Edits to a minibinder against cyanobacterial CheW

The target is the chemotaxis protein CheW from Cyanophyceae, or possibly one domain of it.

Target sequence: MIASEGFDPIEETEKLQHATDGNAVQFLLFGQGESQFAIDLMSVREVLFLRQQSICAVPNTLPYLIGLTNLRGEILAVADFGRFMGAEPVDPDSPQSRILVVEVPNGNNNALSNVRMGLALSRVYGVISVNRDRIVSSIDVSEEVAPFLRGLYDLNGSLVMILDIEALAQSERW

Starting binder, 79 residues: SLEELLERFSREIQEVVKQFIAKQIRKMSDEELEELFYKLFKNYVKEITGSDVEFSEEEERLIREAIRELIEVVREMLQ

Backbone model:
């Protein structure tokens, strides 16, 4: 088809890729156990050292609820991300352990405020740029993990699990 | 003032209970919950003031009375 001299299918594909790449989304890359995860950086408000936070345990709590902490006059629930995902628990004494303070829209009601919580995890690696078109289906992941993933992402040969933080925060497991 | 701190604490507790700990609260006795909230309130004041806080006997009584009222509010919210 030579309907237009100015039309080039390869060039038009590259333009769309450039526009998509210009809108690539920044994600925070973190580790838990032997696995790598990423979360949309816009959902992360701050990163804290776990061992520096005073966390008040809740008696008879869920295995993945570490407790409650105060952050500048806000009371936040802090969850063990490893236990929530059915994996190795976070080591509270490791200097690498962090709490991600996350904030997501409250999608299941007409609440006036977003949902805020802390996710305790083993280590933070840094920020990566994620092309959303390259996130693929999370086939062959466990039932404990799958509901909380947007998909999988190949980061230079390493497999990264892209979190669905809204699904995690609004889970019926709380 | 102590009353202002208790009011702010009450609002924060109600929010976290709605979102994350309702199931645990339902399993706890009022006595257990009073001790949890009192411990949390001491940490709350410590974080705001920057130092460990010792409450007088009269202050502790006032705090625990406010916490018992908060427990009633929480129980009604979760019914």
């Amino acid at each position: 088809m030579i309907a237009s001299e100015g039309f080039d299918p390869i060039e038009e594909t590259e333009k769309l890729q450039h526009a998509t790449d210009g809108n690539a989304v920044q994600f925070l890359l973190f580790g838990q156990g032997e696995s790598q995860f990423a979360i949309d950086l816009m959902s992360v408000r701050e990163v804290l050292f776990l061992r520096q936070q005073s966390i008040c345990a809740v008696p008879n709590t869920l295995p993945y609820l570490i407790g409650l902490t105060n952050l500048r006059g806000e009371i936040l629930a802090v969850a063990d991300f490893g236990r929530f995902m059915g994996a190795e628990p976070v080591d509270p004494d490791s200097p690498q352990s962090r709490i991600l303070v996350v904030e997501v829209p409250n999608g299941n009601n007409n609440a006036l405020s977003n949902v805020r919580m802390g996710l305790a995890l083993s280590r933070v690696y840094g920020v990566i740029s994620v092309n959303r078109d390259r996130i693929v289906s999370s086939i062959d992941v466990s039932e404990e993990v799958a509901p909380f993933l947007r998909g999988l992402y190949d980061l230079n040969g390493s497999l990264v699990m892209i979190l669905d933080i809204e699904a995690l925060a609004q889970s019926e497991r709380w | 003032s102590l009353e202002e701190l208790l009011e702010r604490f009450s609002r924060e507790i109600q929010e976290v209970v709605k979102q994350f700990i309702a199931k645990q609260i339902r399993k706890m006795s009022d006595e257990e919950l009073e001790e949890l909230f009192y411990k949390l309130f001491k940490n709350y004041v410590k974080e705001i003031t920057g130092s460990d806080v010792e409450f007088s006997e009269e202050e502790e009584r006032l705090i625990r009375e406010a916490i018992r009222e908060l427990i009633e509010v929480v129980r009604e919210m979760l019914q």

The site on CheW combines hydrophobic strand residues (L68, I75, A77, V115, M117) with loops around C56 to L62, R72 to E74 and E172 to W174. The binder meets it mainly through helices 1 and 2. All structures and binding effects described here are computed, and none has been measured. Each mutant is built from and compared with the current lead, initially the starting binder.

1. The Y44H variant of the binder is predicted to keep its affinity. On helix 2, Y44 rests against target N70, G73 and I75. Histidine gives up I75 but hydrogen-bonds to N70. Elsewhere, binder R8 and F9 gain contacts while E47 loses its own, so the changes may offset each other. The edit is not kept.

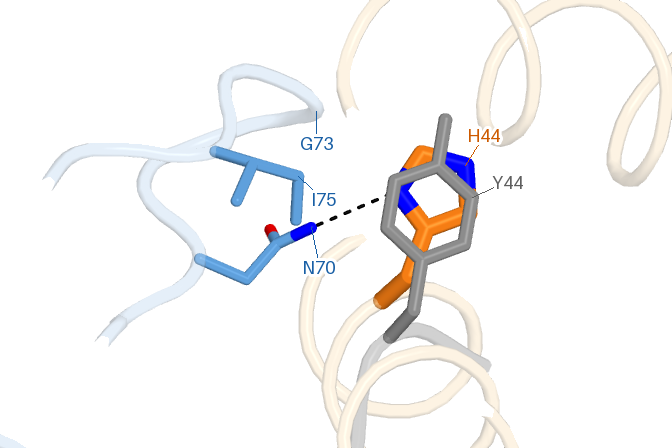
Y44H beside target N70, G73 and I75, with the old side chain gray, the new one orange and target residues blue. Throughout, dashed lines are the polar contacts of just the one model drawn; the description keeps to bonds found in a majority of the models.

2. If you make E47V in this binder, predicted binding to the target stays put. Glutamate and valine both lie against target N70 from helix 2, and binder I48 now touches target G73. The glutamate's charge seems to add little here. The current lead is unchanged.

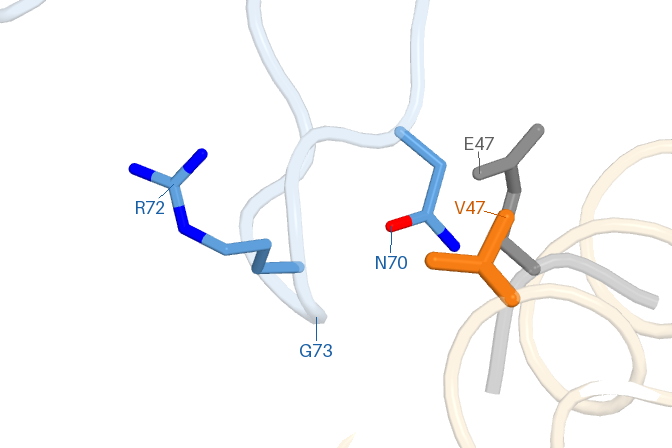
E47V with target N70, R72 and G73.

3. The modelled interface after E12F is much less stable. On helix 1, E12 lies along target G73, E74 and I75 and hydrogen-bonds to the I75 backbone. Phenylalanine touches the same residues but cannot make that bond. Binder F9 and I13 gain contact with target I75, while binder V16 and Q24 lose target A77 and V58, respectively. The backbone bond probably matters more than relieving the like-charge pairing with target E74. E12 stays.

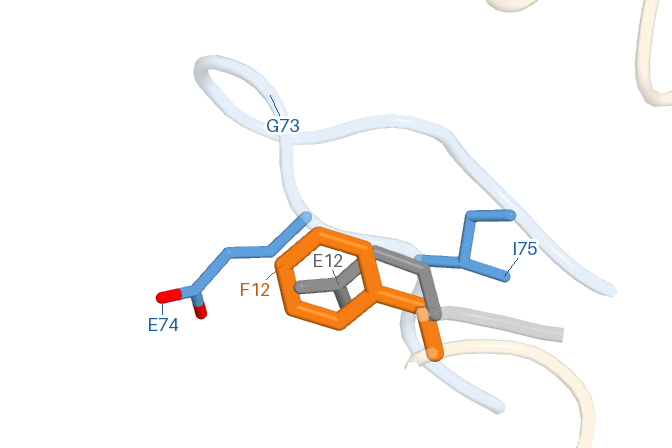
E12F next to target G73, E74 and I75.

4. The L36M variant is expected to hold about the same affinity. L36, on helix 2, only grazes target C56, A57 and V58. The flexible methionine settles against V58, but that contact brings no clear benefit, and the current lead keeps leucine.

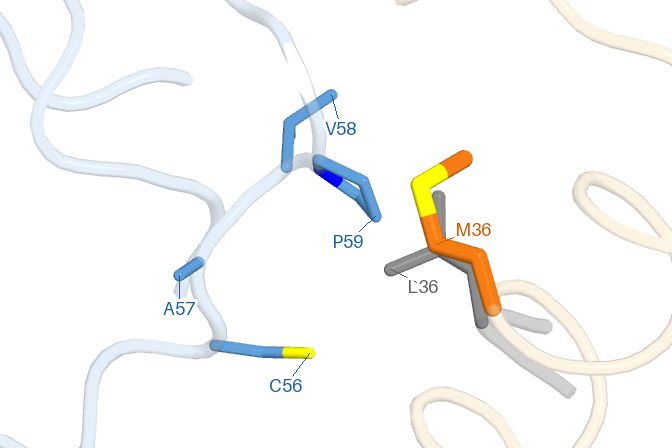
L36M near target C56, A57, V58 and P59.

5. If you make Q19N, computed binding goes up. On helix 1, Q19 has only glancing contact with target N106, V115 and W174. Asparagine, shorter by a methylene, sits against V115. It may fit this edge of the site better, with less flexibility to lose on binding. This mutant becomes the current lead.

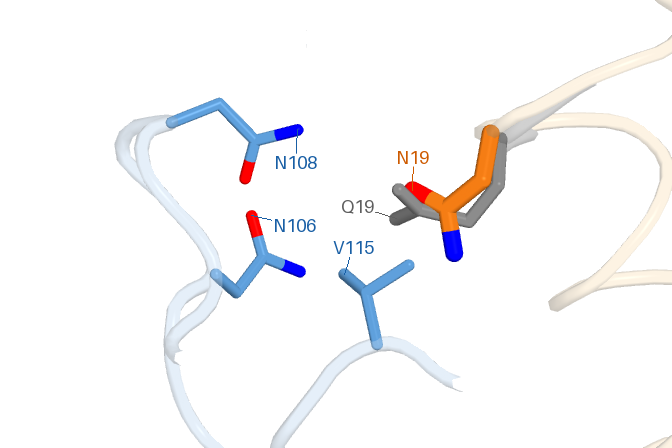
Q19N with target N106, N108 and V115.

6. With Y44H added to the Q19N lead, the predicted interface is plausibly as stable as before. Here tyrosine touches target G73 and I75 and hydrogen-bonds to the G73 backbone. Histidine stays against G73, loses I75 and bonds to target N70 instead, while binder R8 bonds to the target R72 backbone. This looks like an even trade, and Y44 remains.

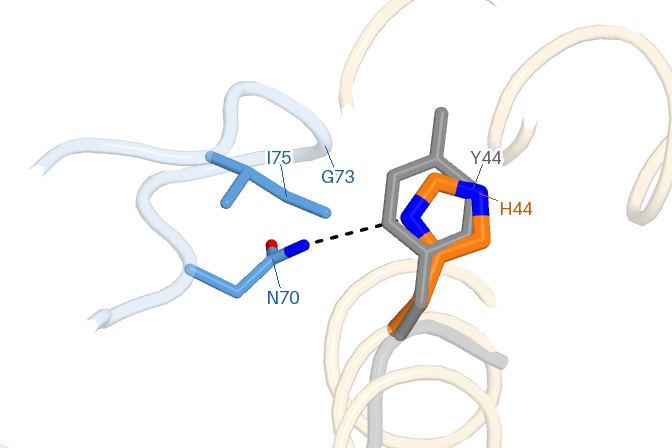
Y44H in the Q19N background, with target N70, G73 and I75.

7. The K18N variant keeps its predicted affinity. Neither lysine nor asparagine makes lasting contact with CheW from this helix 1 position, which is probably why removing the charge matters little. The edit is not carried forward.

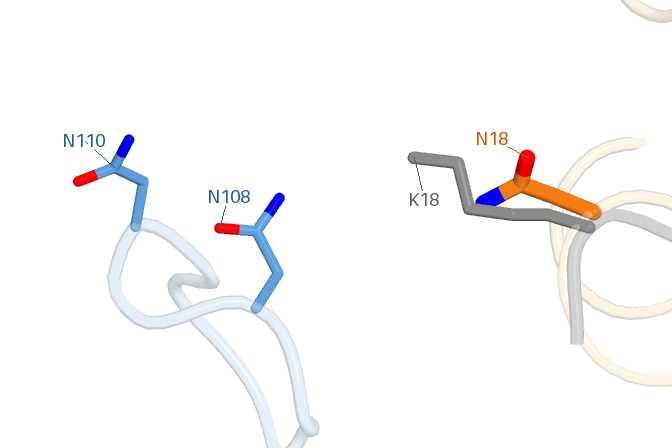
K18N with target N108 and N110.

8. If you make F20L, binding is predicted to go down. F20 extends from helix 1 into a hydrophobic patch formed by target A77, V115, M117 and W174. Leucine no longer reaches A77, and binder V16 and Q24 lose target L68 and V58, respectively. New contacts from binder L40, N43 and Y44 do not make up the difference. The patch seems to need the ring's bulk, and F20 is retained.

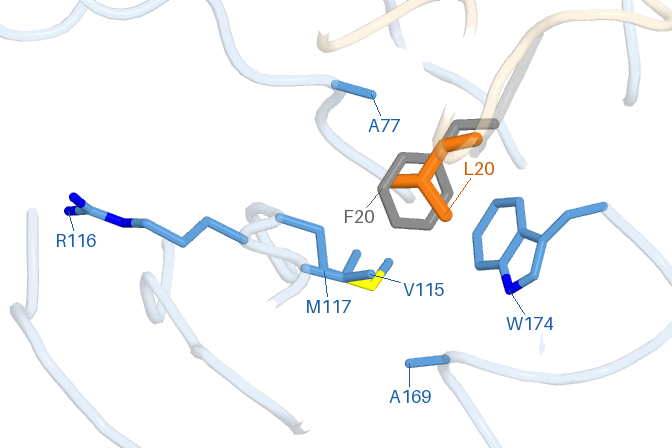
F20L among target A77, V115, R116, M117, A169 and W174.

9. The computed interface after F20I is plausibly less stable. Isoleucine keeps target A77 and V115 but loses M117 and W174. Binder V16 again parts from target L68, and binder Q24 trades target V58 for L65. Neither smaller side chain spans the patch, suggesting that hydrophobicity alone is not enough. The current lead stands.

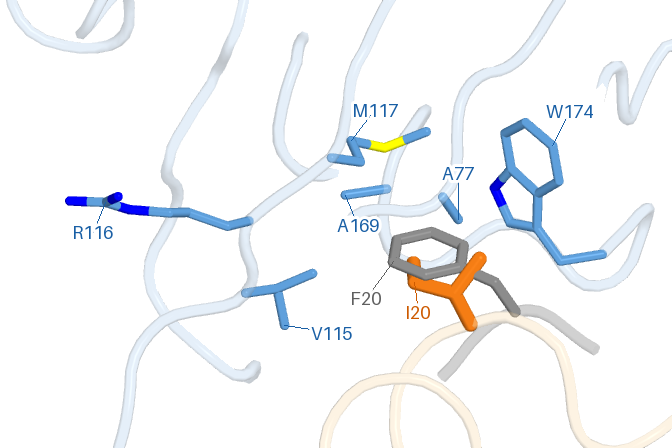
F20I among target A77, V115, R116, M117, A169 and W174.

10. The K23E variant is predicted to lose affinity. K23, on helix 1, lies against target W174 and hydrogen-bonds to the backbone of E172 and W174. Glutamate holds no steady contact there. It cannot donate hydrogen bonds to backbone carbonyls, and this acidic end of the target chain may also repel it. The edit is dropped.

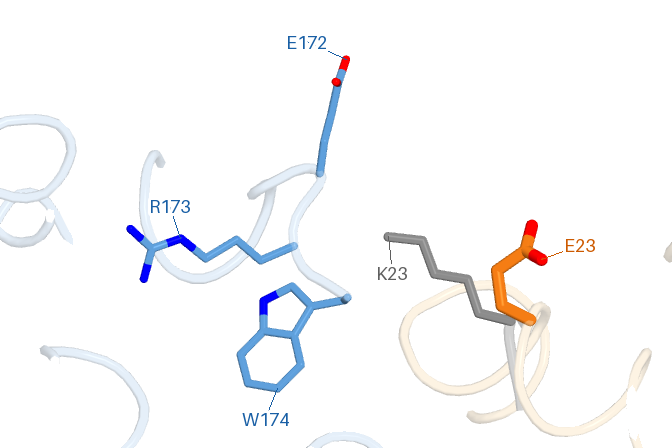
K23E beside target E172, R173 and W174.

11. If you make K23L, modelled binding goes down. Leucine merely brushes target W174, and the backbone bonds to E172 and W174 vanish. Contacts gained by binder L36, N43 and Y44 do not compensate. Since a neutral replacement also does worse, the loss of lysine's reach and hydrogen bonding is a likelier shared cause than repulsion. K23 stays.

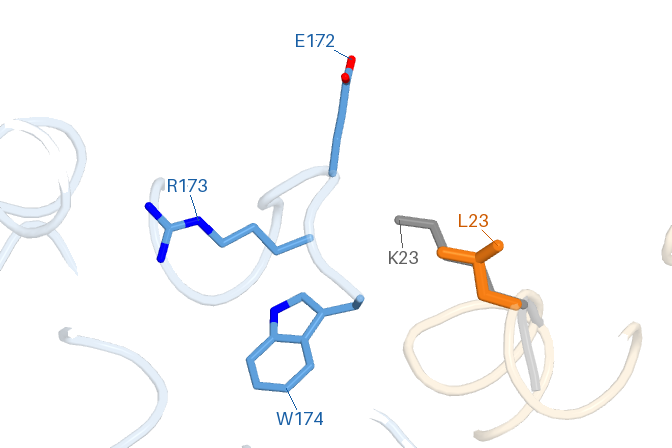
K23L beside target E172, R173 and W174.

12. The interface after Q24P is predicted to be about as stable as before. Q24, late in helix 1, touches target V58, T61 and L62 and hydrogen-bonds to T61. Proline keeps contact with V58 and T61 but loses L62 and the bond. Proline also tends to disrupt helices, and the contacts do not explain why it is tolerated. The current lead keeps Q24.

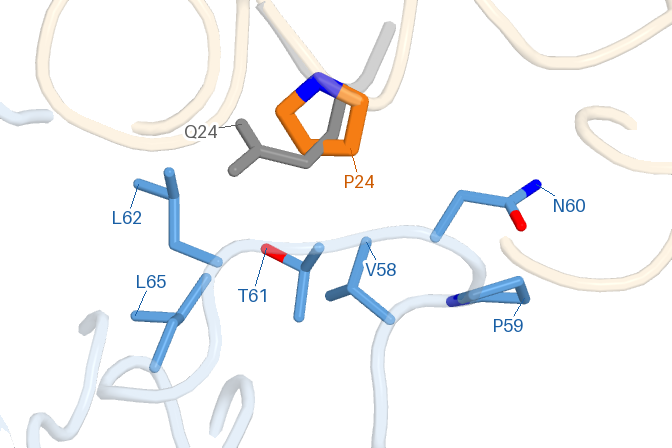
Q24P with target V58, P59, N60, T61, L62 and L65.

13. The E15S variant retains its computed affinity. On helix 1, E15 only skims target S113, and serine has no persistent partner, so there appears to be little to lose. The edit is set aside.

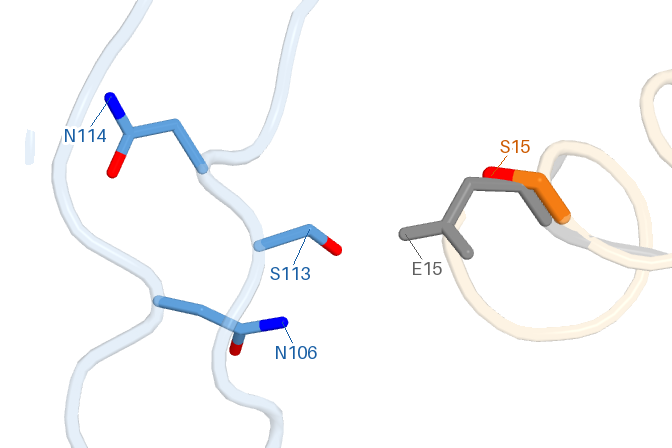
E15S with target N106, S113 and N114.

14. If you make E47D, binding is expected to go up. Aspartate preserves the contact with target N70 and adds a hydrogen bond to the target R72 backbone, while binder Y44 also comes against N70. The shorter side chain probably places its carboxylate where the loop backbone can donate to it, an interaction that neither glutamate nor valine shows. The current lead is now Q19N/E47D.

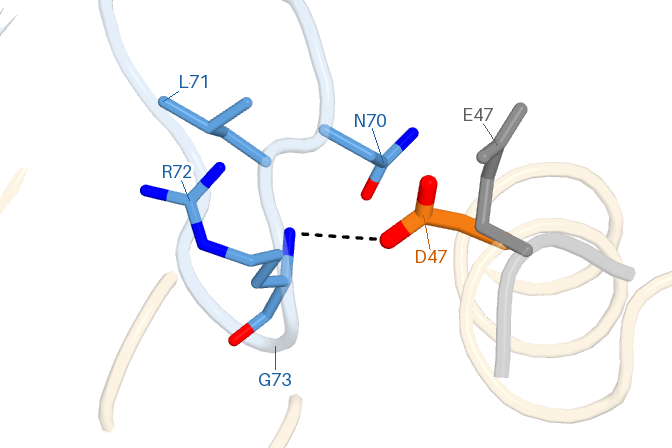
E47D next to target N70, L71, R72 and G73.

15. The modelled interface after L36I is plausibly less stable. In this lead L36 touches target P59, as does isoleucine, but binder M28 loses P59 and binder Y44 loses target N70. Methionine is tolerated in the starting binder, so branching close to the backbone may be what unsettles these other contacts. L36 is retained.

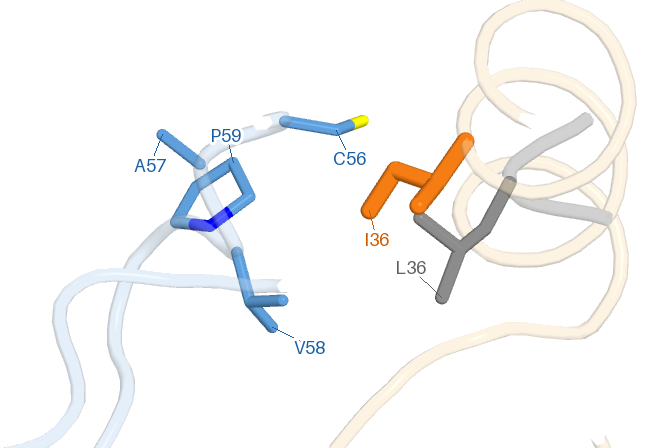
L36I near target C56, A57, V58 and P59.

16. The Y44H variant of the Q19N/E47D lead is predicted to keep its affinity. Histidine touches only target G73, giving up tyrosine's contacts with N70 and I75 and its bond to the G73 backbone. Binder L36 also loses target P59. New contacts from binder R8 to target G73, and from binder D47 to target L71 and R72, may compensate. The current lead is unchanged.

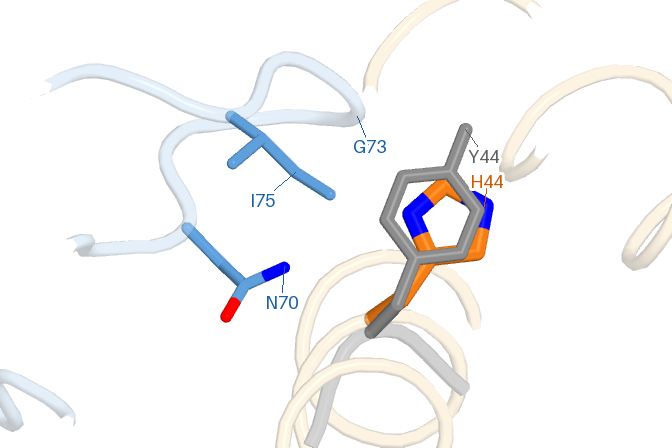
Y44H in the Q19N/E47D background, with target N70, G73 and I75.

The best design overall is Q19N/E47D. It is predicted to bind better than the starting binder, and its interface is modelled with confidence.

Final sequence: SLEELLERFSREIQEVVKNFIAKQIRKMSDEELEELFYKLFKNYVKDITGSDVEFSEEEERLIREAIRELIEVVREMLQ

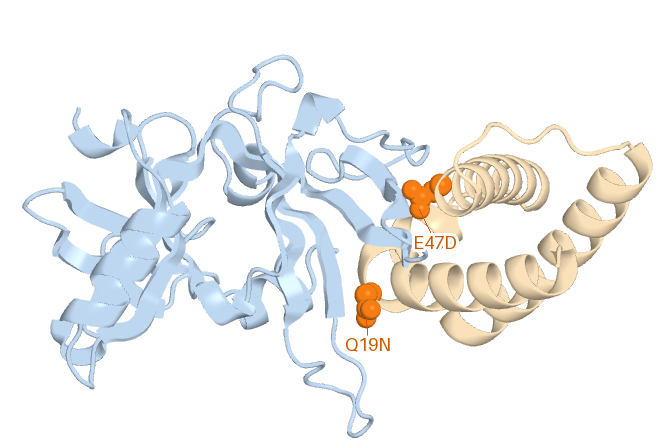
The whole final complex, with CheW pale blue, the binder pale orange and the Q19N/E47D side chains as orange spheres.

The predictions favor a binder that covers CheW's hydrophobic strands and hydrogen-bonds to the exposed backbone around them. On helix 1, that means a large aromatic at position 20 spanning target A77, V115, M117 and W174, an acceptor such as E12 for the target I75 backbone, and a long donor such as K23 for the backbone of target E172 and W174. Short polar side chains are favored at the edges: asparagine at 19 against target V115, and aspartate at 47 by the target R72 backbone. Binder F9, I13, V16, I21 and L40 add hydrophobic cover over target I75 and L68, though no mutant tests them directly.

Binder positions 15, 18, 24 and 44 accept the replacements tried without predicted gain. The predictions disfavor swapping the backbone-binding side chains at 12 or 23 for hydrophobic ones, reversing the charge at 23, shrinking F20 to an aliphatic residue, and placing a β-branched isoleucine at 36.